Side-chain swaps in a nanobody against a PqqA binding protein

The target is the PqqA binding protein from Piscirickettsiaceae: MSIQATSVPQLSPTYRLQWEEAQNMFVLLYPEGLIELNQSSAEILQVCDGKNNVTDIVSALEKKFDTTGLENDINNFLNTALGNGWITQSA

The starting nanobody, numbered sequentially along its chain: EVQLVESGGRLVRTGGSLRLSCAASGFTSSNYSAGWFRQAPGKEREVVAAILDSGGRTWHADSVKGRFTISRDNAKNTVYLQMNSLKPEDTAVYYCAAAEGQKGGSILFTYWGQGTQVTVSS

Folding the sequences together gives this model.
């Protein structure tokens, strides 16, 4: 099972992102624990809203960071997140 | 063998305060992370607060920030949750949990207490 350009990722229903000011990072919360996220992971998950497909996500992040060539890194992250159950996807 | 035993849950009025305790035993050191989780009837269990490593970092859910505080006393191997300004939506079974180690930023709580009931009346 892998992410496609037309996939529409969304945080799994029991997962939430929360900003943690004391550590200057986002954490991903779930019923059995939490995950301290690096900046790139957090930026990607913040746009996994069930509204943007992967093409949209790549475009938005490349614009936000004024760069190109993020699609492989974003796809790799999204496949990891899907395998870990952090996100779900629809087409 | 690791054991976590919660205490302190009871009925309190809206606006009241309550302190939960979790006695931990069986750890070889105080380098475990601890957390409080809660589960209301018909809802998913959710993390309320965590104190990571031996007490250096704390985290609180947005729904309880400013009202609840996690802390620990390493000498007593006890983890606390001070709950102030309680609301009816805080009604739940509260579980103490612990984790040894962290993998790639992930903290999975694998040790769990039996739970203590907190009920907040209108």
């Amino acid at each position: 099972m892998s992410i496609q350009a037309t996939s529409v990722p969304q945080l799994s229903p029991t997962y939430r992102l929360q900003w943690e000011e004391a550590q200057n990072m986002f954490v991903l919360l779930y019923p059995e624990g939490l995950i301290e996220l690096n900046q790139s992971s957090a930026e990607i998950l913040q746009v996994c809203d069930g509204k943007n497909n992967v093409t949209d996500i790549v475009s938005a992040l490349e614009k936000k960071f004024d760069t190109t060539g993020l699609e492989n890194d974003i796809n790799n992250f999204l496949n990891t997140a899907l395998g870990n159950g952090w996100i779900t996807q629809s087409a | 063998e690791v054991q976590l035993v919660e205490s302190g849950g009871r009925l309190v009025r809206t606006g009241g305060s309550l302190r939960l305790s979790c006695a931990a035993s069986g750890f070889t050191s105080s380098n475990y992370s601890a957390g409080w989780f809660r589960q209301a009837p018909g809802k998913e269990r959710e993390v309320v607060a965590a104190i990571l490593d031996s007490g250096g970092r704390t985290w609180h859910a947005d729904s309880v920030k400013g009202r609840f505080t996690i802390s620990r006393d390493n000498a007593k191997n006890t983890v606390y949750l001070q709950m102030n300004s309680l609301k009816p939506e805080d009604t739940a079974v509260y579980y103490c949990a612990a984790a040894e180690g962290q993998k790639g930023g992930s903290i999975l709580f694998t040790y769990w207490g039996q739970g203590t009931q907190v009920t907040v009346s209108s």

All structures and binding effects described here are computed predictions, and none is measured.

Problem: Could you say whether, after I107M, the binder is predicted to attach to the target better than before?

Solution: No, it is predicted to attach less well. In the parent sequence, I107 of CDR3 lies against target L34, and their backbones share a hydrogen bond. The variant has no reliable bound structure, but flexible methionine may hold this pairing less firmly than branched isoleucine.

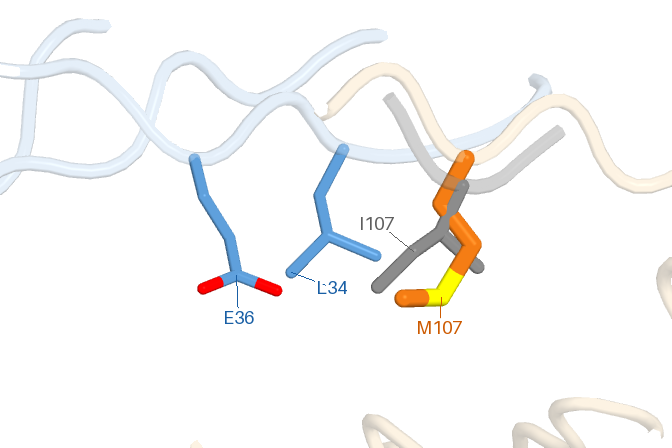
Binder swap I107M, with the old side chain in gray, the new one in orange, and target L34 and E36 in blue. In every panel, a dashed line is a polar contact in that particular model; the text counts only contacts that most of the models share.

Problem: Consider S106I+F109A. Does it raise, lower, or preserve binding?

Solution: It lowers predicted binding sharply. In CDR3, S106 only grazes target Y30, L34 and I35, while F109 rests on target G33 and pairs its backbone with that of target E32. The variant cannot be placed with confidence. Losing the aromatic ring is a plausible cause, although the two swaps are not separated here.

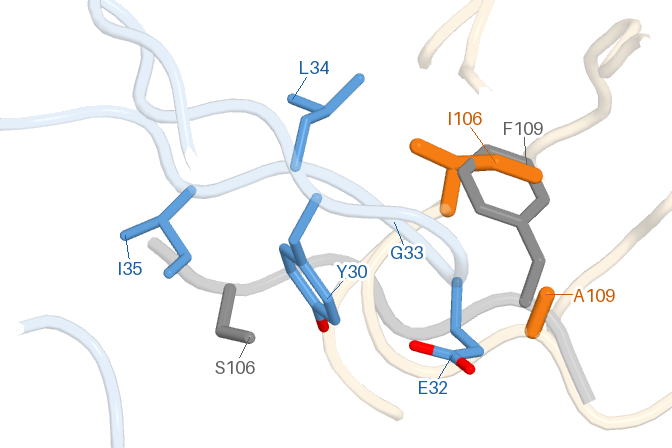
S106I+F109A laid onto the parent's pose, with target Y30, E32, G33, L34 and I35.

Problem: Does the N31D+S106I variant represent an improvement in binding?

Solution: No, a predicted regression. Binder N31, in CDR1, has no lasting contact with the target, and binder S106 has only faint ones. With no dependable model of the new complex, the contacts do not explain the loss.

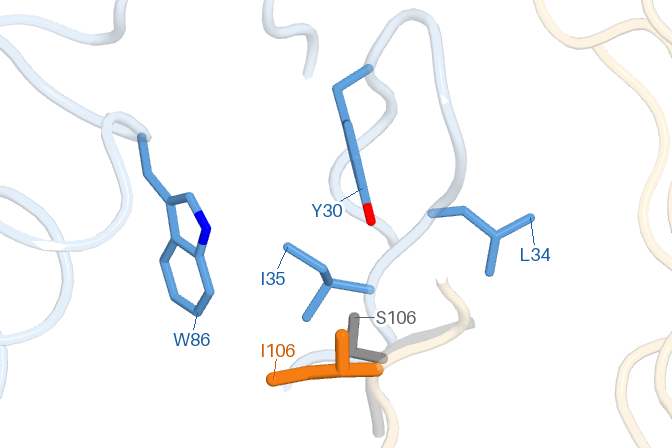
The S106I swap beside target Y30, L34, I35 and W86.

Problem: Is complex formation favoured or disfavoured by R57N+S106G?

Solution: Strongly disfavoured, by prediction. R57 in CDR2 leans on target Q23 and forms a salt bridge with target E36. Short, neutral asparagine cannot keep that bridge, and glycine may loosen CDR3. Either could contribute, and the variant's placement is uncertain.

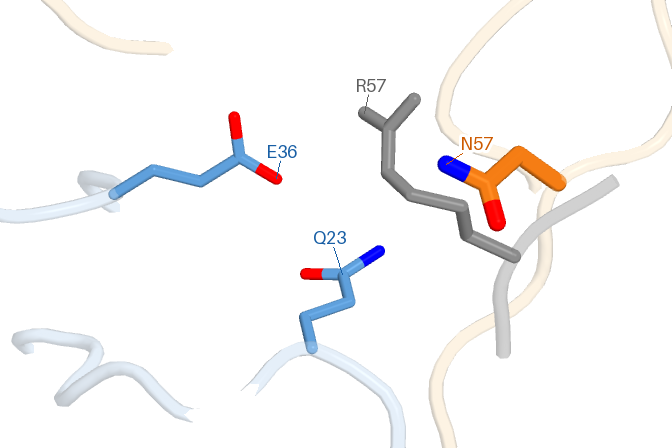
The R57N swap beside target Q23 and E36.

Problem: After Q102L+S106I, does the binder attach better than before?

Solution: No, it is expected to attach less well. Q102 in CDR3 donates a hydrogen bond to target E36. Leucine has no donor and would put hydrocarbon beside a charged group, which may account for the loss, though no trustworthy structure shows the new contacts.

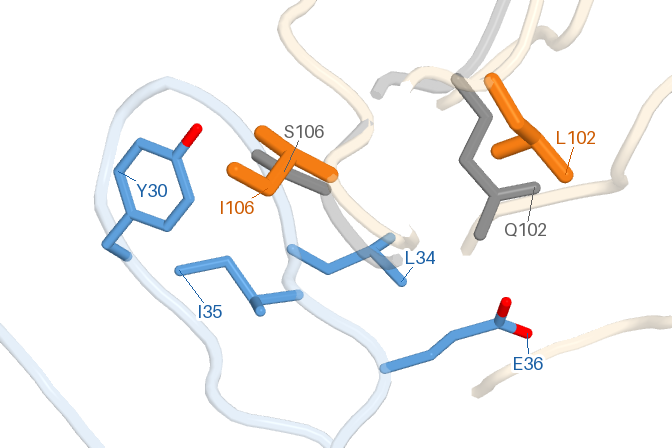
Q102L+S106I with target Y30, L34, I35 and E36.

Problem: Consider S106I alone. Does it raise, lower, or preserve binding?

Solution: It roughly preserves predicted binding. Where serine hardly reaches the target, isoleucine packs against target I35 and W86. Binder W59 also gains contact with target L34, and binder I107 a backbone hydrogen bond to target Y30, yet these additions bring no clear benefit. The parent sequence stays unchanged, and the earlier losses in pairs containing S106I probably owe more to the partner swaps.

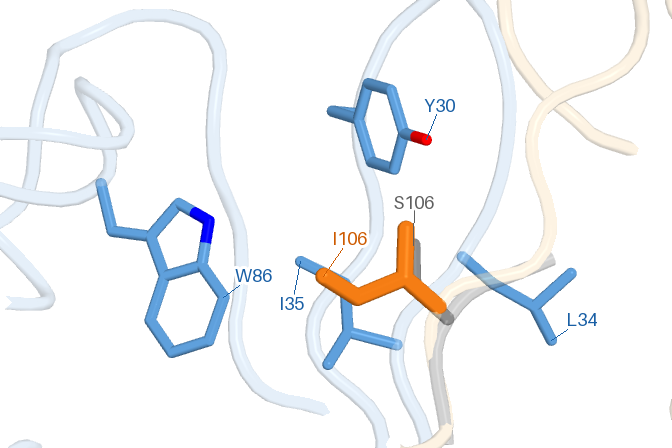
S106I with target Y30, L34, I35 and W86.

Problem: Is the R57L+L108F variant an improvement in binding?

Solution: No, a large predicted regression, with no well-defined complex. Leucine cannot replace the salt bridge from binder R57 to target E36. In CDR3, L108 sits against target Y30 and E32, where a bulkier ring may fit poorly. Neither swap can be blamed alone.

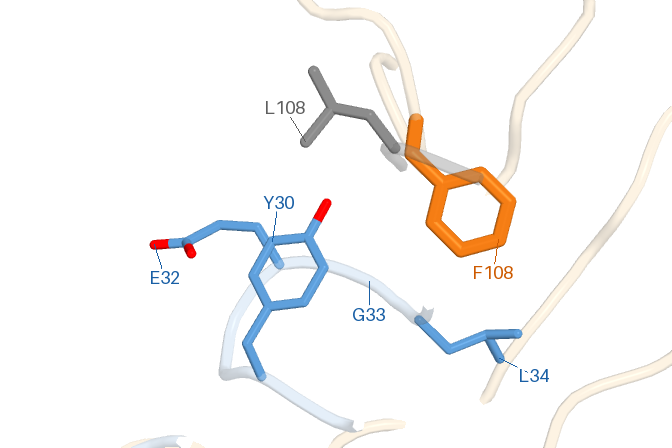
The L108F swap laid onto the parent's pose, with target Y30, E32, G33 and L34.

Problem: Is complex formation favoured or disfavoured by I107A?

Solution: Disfavoured in the prediction, which leaves the bound arrangement unresolved. Alanine could still pair its backbone with target L34, but it has little side chain to pack there. Since methionine also does worse, the position seems to need the shape of isoleucine as well as its hydrophobicity.

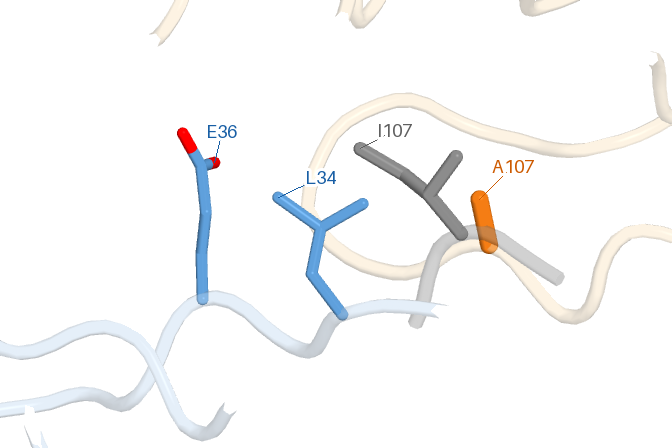
I107A with target L34 and E36.

Problem: Could you say whether the binder attaches better after F109R?

Solution: No, it is predicted to attach far less well, and no convincing complex emerges. Target G33 has no side chain, so the ring of binder F109 can lie close to the target backbone. A flexible, charged arginine is probably a poor substitute, even with acidic target E32 nearby.

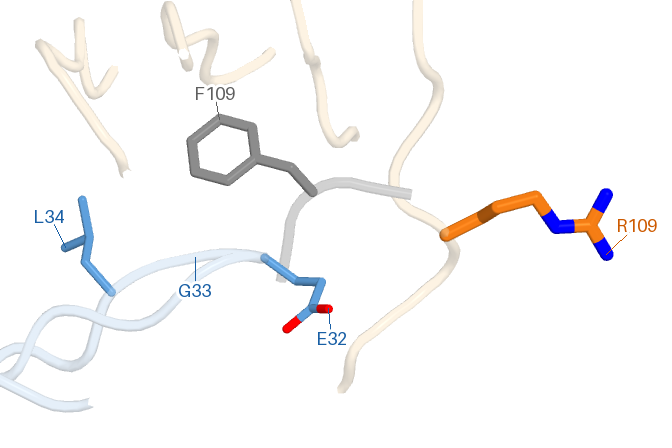
F109R laid onto the parent's pose, with target E32, G33 and L34.

Problem: Consider F109W. Does it raise, lower, or preserve binding?

Solution: It greatly lowers computed binding. Tryptophan keeps an aromatic face, but its larger ring may crowd target G33 and disturb the backbone hydrogen bond to target E32. Its own contacts cannot be assigned reliably, but aromatic character alone appears insufficient.

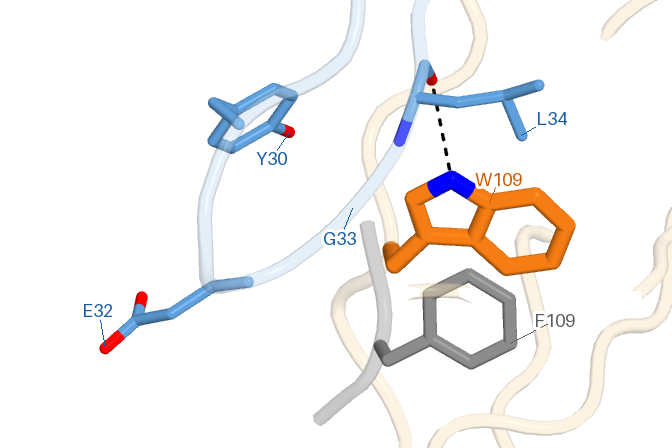
F109W with target Y30, E32, G33 and L34.

Problem: Does W59A+F109S represent an improvement in binding?

Solution: No, a severe predicted regression. W59 in CDR2 spreads over target Q18, E20, V27 and L29, while binder F109 covers target G33. Shrinking both presumably strips packing from separate parts of the interface. The variant finds no settled position, and each swap's share is unknown.

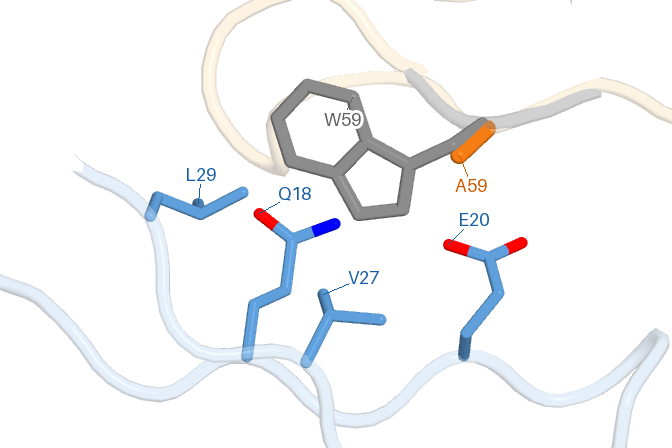
The W59A swap laid onto the parent's pose, with target Q18, E20, V27 and L29.

Problem: Is complex formation favoured or disfavoured by L108K?

Solution: Favoured, according to the prediction. Leucine touches target Y30 and E32, whereas lysine packs against E32 alone, and binder K65 loses its hydrogen bond to the backbone of target W19. A positive side chain may suit the acidic neighbour well enough to outweigh these losses, although no salt bridge from K108 is modelled. L108K enters the parent sequence.

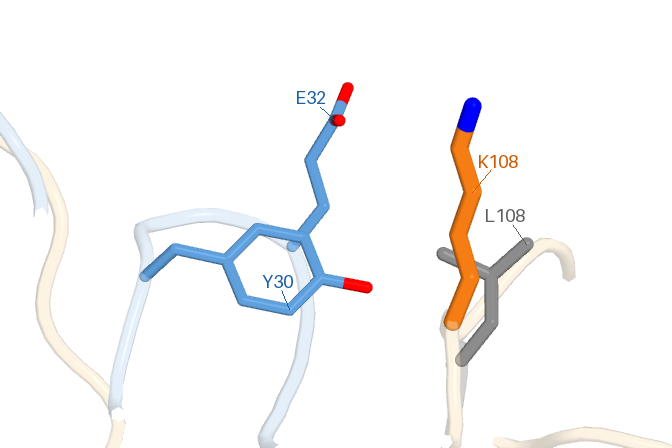
L108K with target Y30 and E32.

Problem: After Q102R+S106I, does the binder attach better than before?

Solution: Yes, it is predicted to attach better. In the current parent sequence Q102 only brushes target E36, whereas arginine forms a salt bridge with it. Binder I106 turns glancing contacts into packing on target I35 and W86. Binder F37 also gains contact with target G33, and binder I107 and F109 with target L34. The earlier neutrality of S106I points toward the charge pair, but Q102R is not tested alone. Both swaps are carried forward.

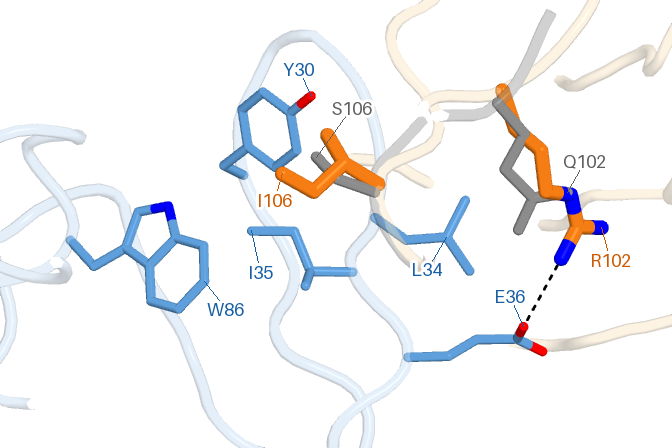
Q102R+S106I with target Y30, L34, I35, E36 and W86.

Problem: Consider K108I. Does it raise, lower, or preserve binding?

Solution: It lowers predicted binding steeply, leaving no credible bound structure. The swap removes the positive charge resting against target E32. Isoleucine also branches next to the backbone, which may be awkward between binder I107 and F109, both of which hydrogen-bond to the target.

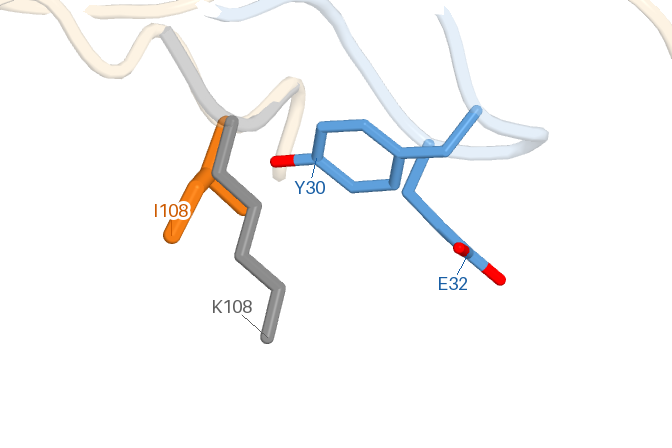
K108I with target Y30 and E32.

Problem: Is the I106T variant an improvement in binding?

Solution: No, predicted binding is neither clearly better nor worse. The smaller, more polar threonine keeps the contact with target I35 and gives up the one with target W86, suggesting that reaching W86 adds little. The parent sequence retains I106.

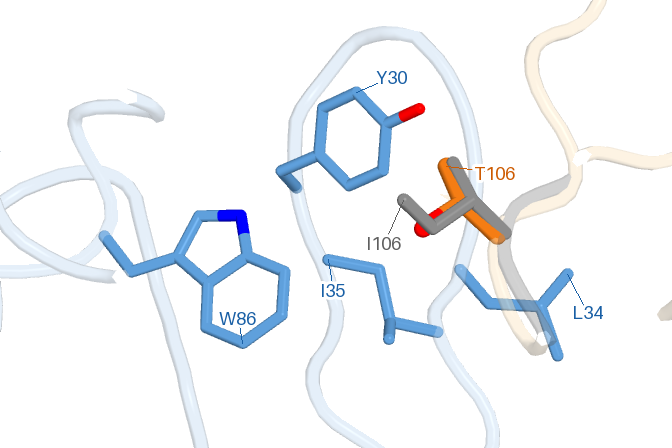
I106T with target Y30, L34, I35 and W86.

Problem: Is complex formation favoured or disfavoured by K108F?

Solution: Disfavoured, as modelled. Phenylalanine touches target Y30 as well as E32, while binder L52 gains packing on target E36 and binder F109 on target E32. The added contacts do not explain the decline. A likelier reason is that they fail to make up for the positive charge lost beside E32.

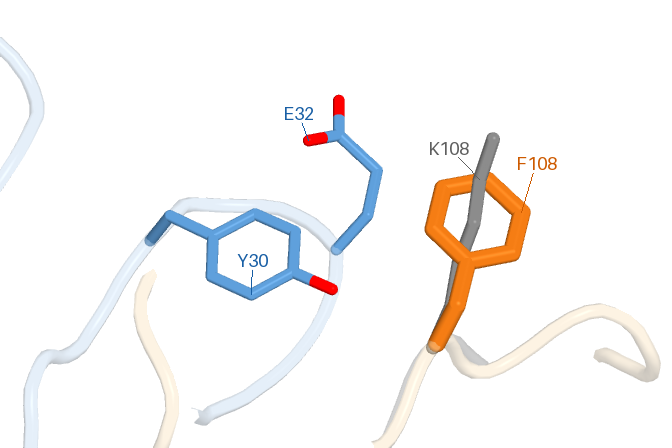
K108F with target Y30 and E32.

Problem: Could you say whether the binder attaches better after K108P?

Solution: No, it is expected to attach much less well. Proline loses lysine's contact with target E32 and makes no stable replacement, and neighbouring binder I107 loses its backbone hydrogen bond to target Y30. The rigid ring probably distorts this stretch of CDR3. A salt bridge gained between binder R45 and target E32 does not compensate.

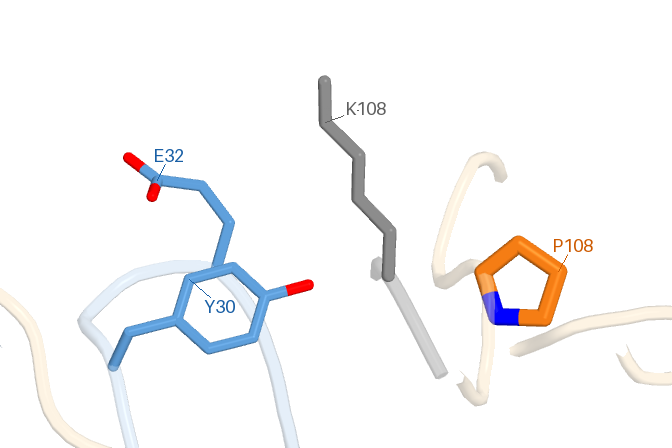
K108P with target Y30 and E32.

Problem: Consider W59I. Does it raise, lower, or preserve binding?

Solution: It raises predicted binding greatly. Isoleucine meets target E20, V27 and L34, just as tryptophan does in the parent sequence. Next door, binder T58 gains a backbone hydrogen bond to target Q23 as binder R57 stops packing there, and binder F109 trades packing on target L34 for E32. The smaller hydrophobic side chain may let CDR2 seat more comfortably. W59I is kept.

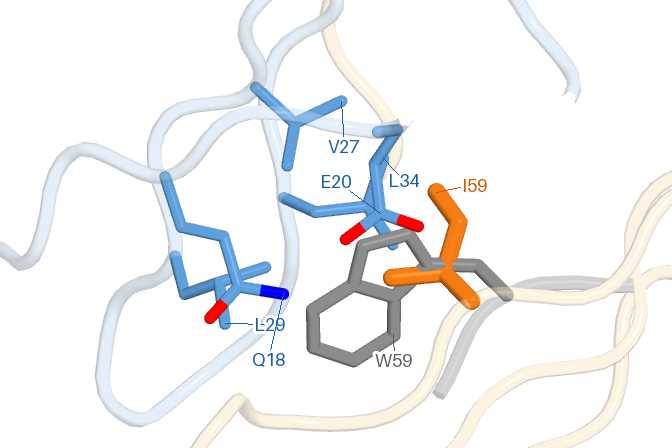
W59I with target Q18, E20, V27, L29 and L34.

The best design overall carries W59I+Q102R+S106I+L108K, has a confidently modelled interface, and is predicted to bind far better than the start: EVQLVESGGRLVRTGGSLRLSCAASGFTSSNYSAGWFRQAPGKEREVVAAILDSGGRTIHADSVKGRFTISRDNAKNTVYLQMNSLKPEDTAVYYCAAAEGRKGGIIKFTYWGQGTQVTVSS

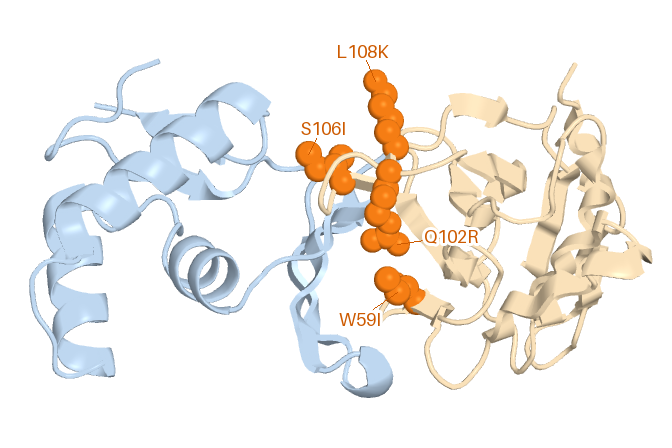
The whole final complex, with the target in pale blue, the binder in pale orange, and side chains that differ from the start as orange spheres.

Against this target, the predictions favour a CDR3 that pairs backbone to backbone, with binder G105, I107 and F109 meeting target E36, L34 and E32 respectively. Shape appears to matter along this stretch. Binder position 107 prefers isoleucine to methionine or alanine, and 109 prefers phenylalanine to arginine or tryptophan. Position 106 is more forgiving, with isoleucine faring about as well as serine or threonine.

The predictions also favour positive side chains beside the target's glutamates: lysine at binder position 108 next to target E32, and arginines at binder positions 57 and 102 bridging to target E36, though the evidence for both arginines comes from paired swaps. At binder position 59, isoleucine suits the patch around target V27 and L34 much better than tryptophan. The binder's framework residues F37, E44, R45, V47, H60, D62 and K65, along with L52 and T58 in CDR2, complete the modelled interface, but no variant tests them.

The changes to avoid, on these predictions, are reshaping binder I107 or F109, placing a hydrophobic residue or proline at 108, and probably removing the polar partners of target E36. Extra contacts alone are a poor guide to better predicted binding.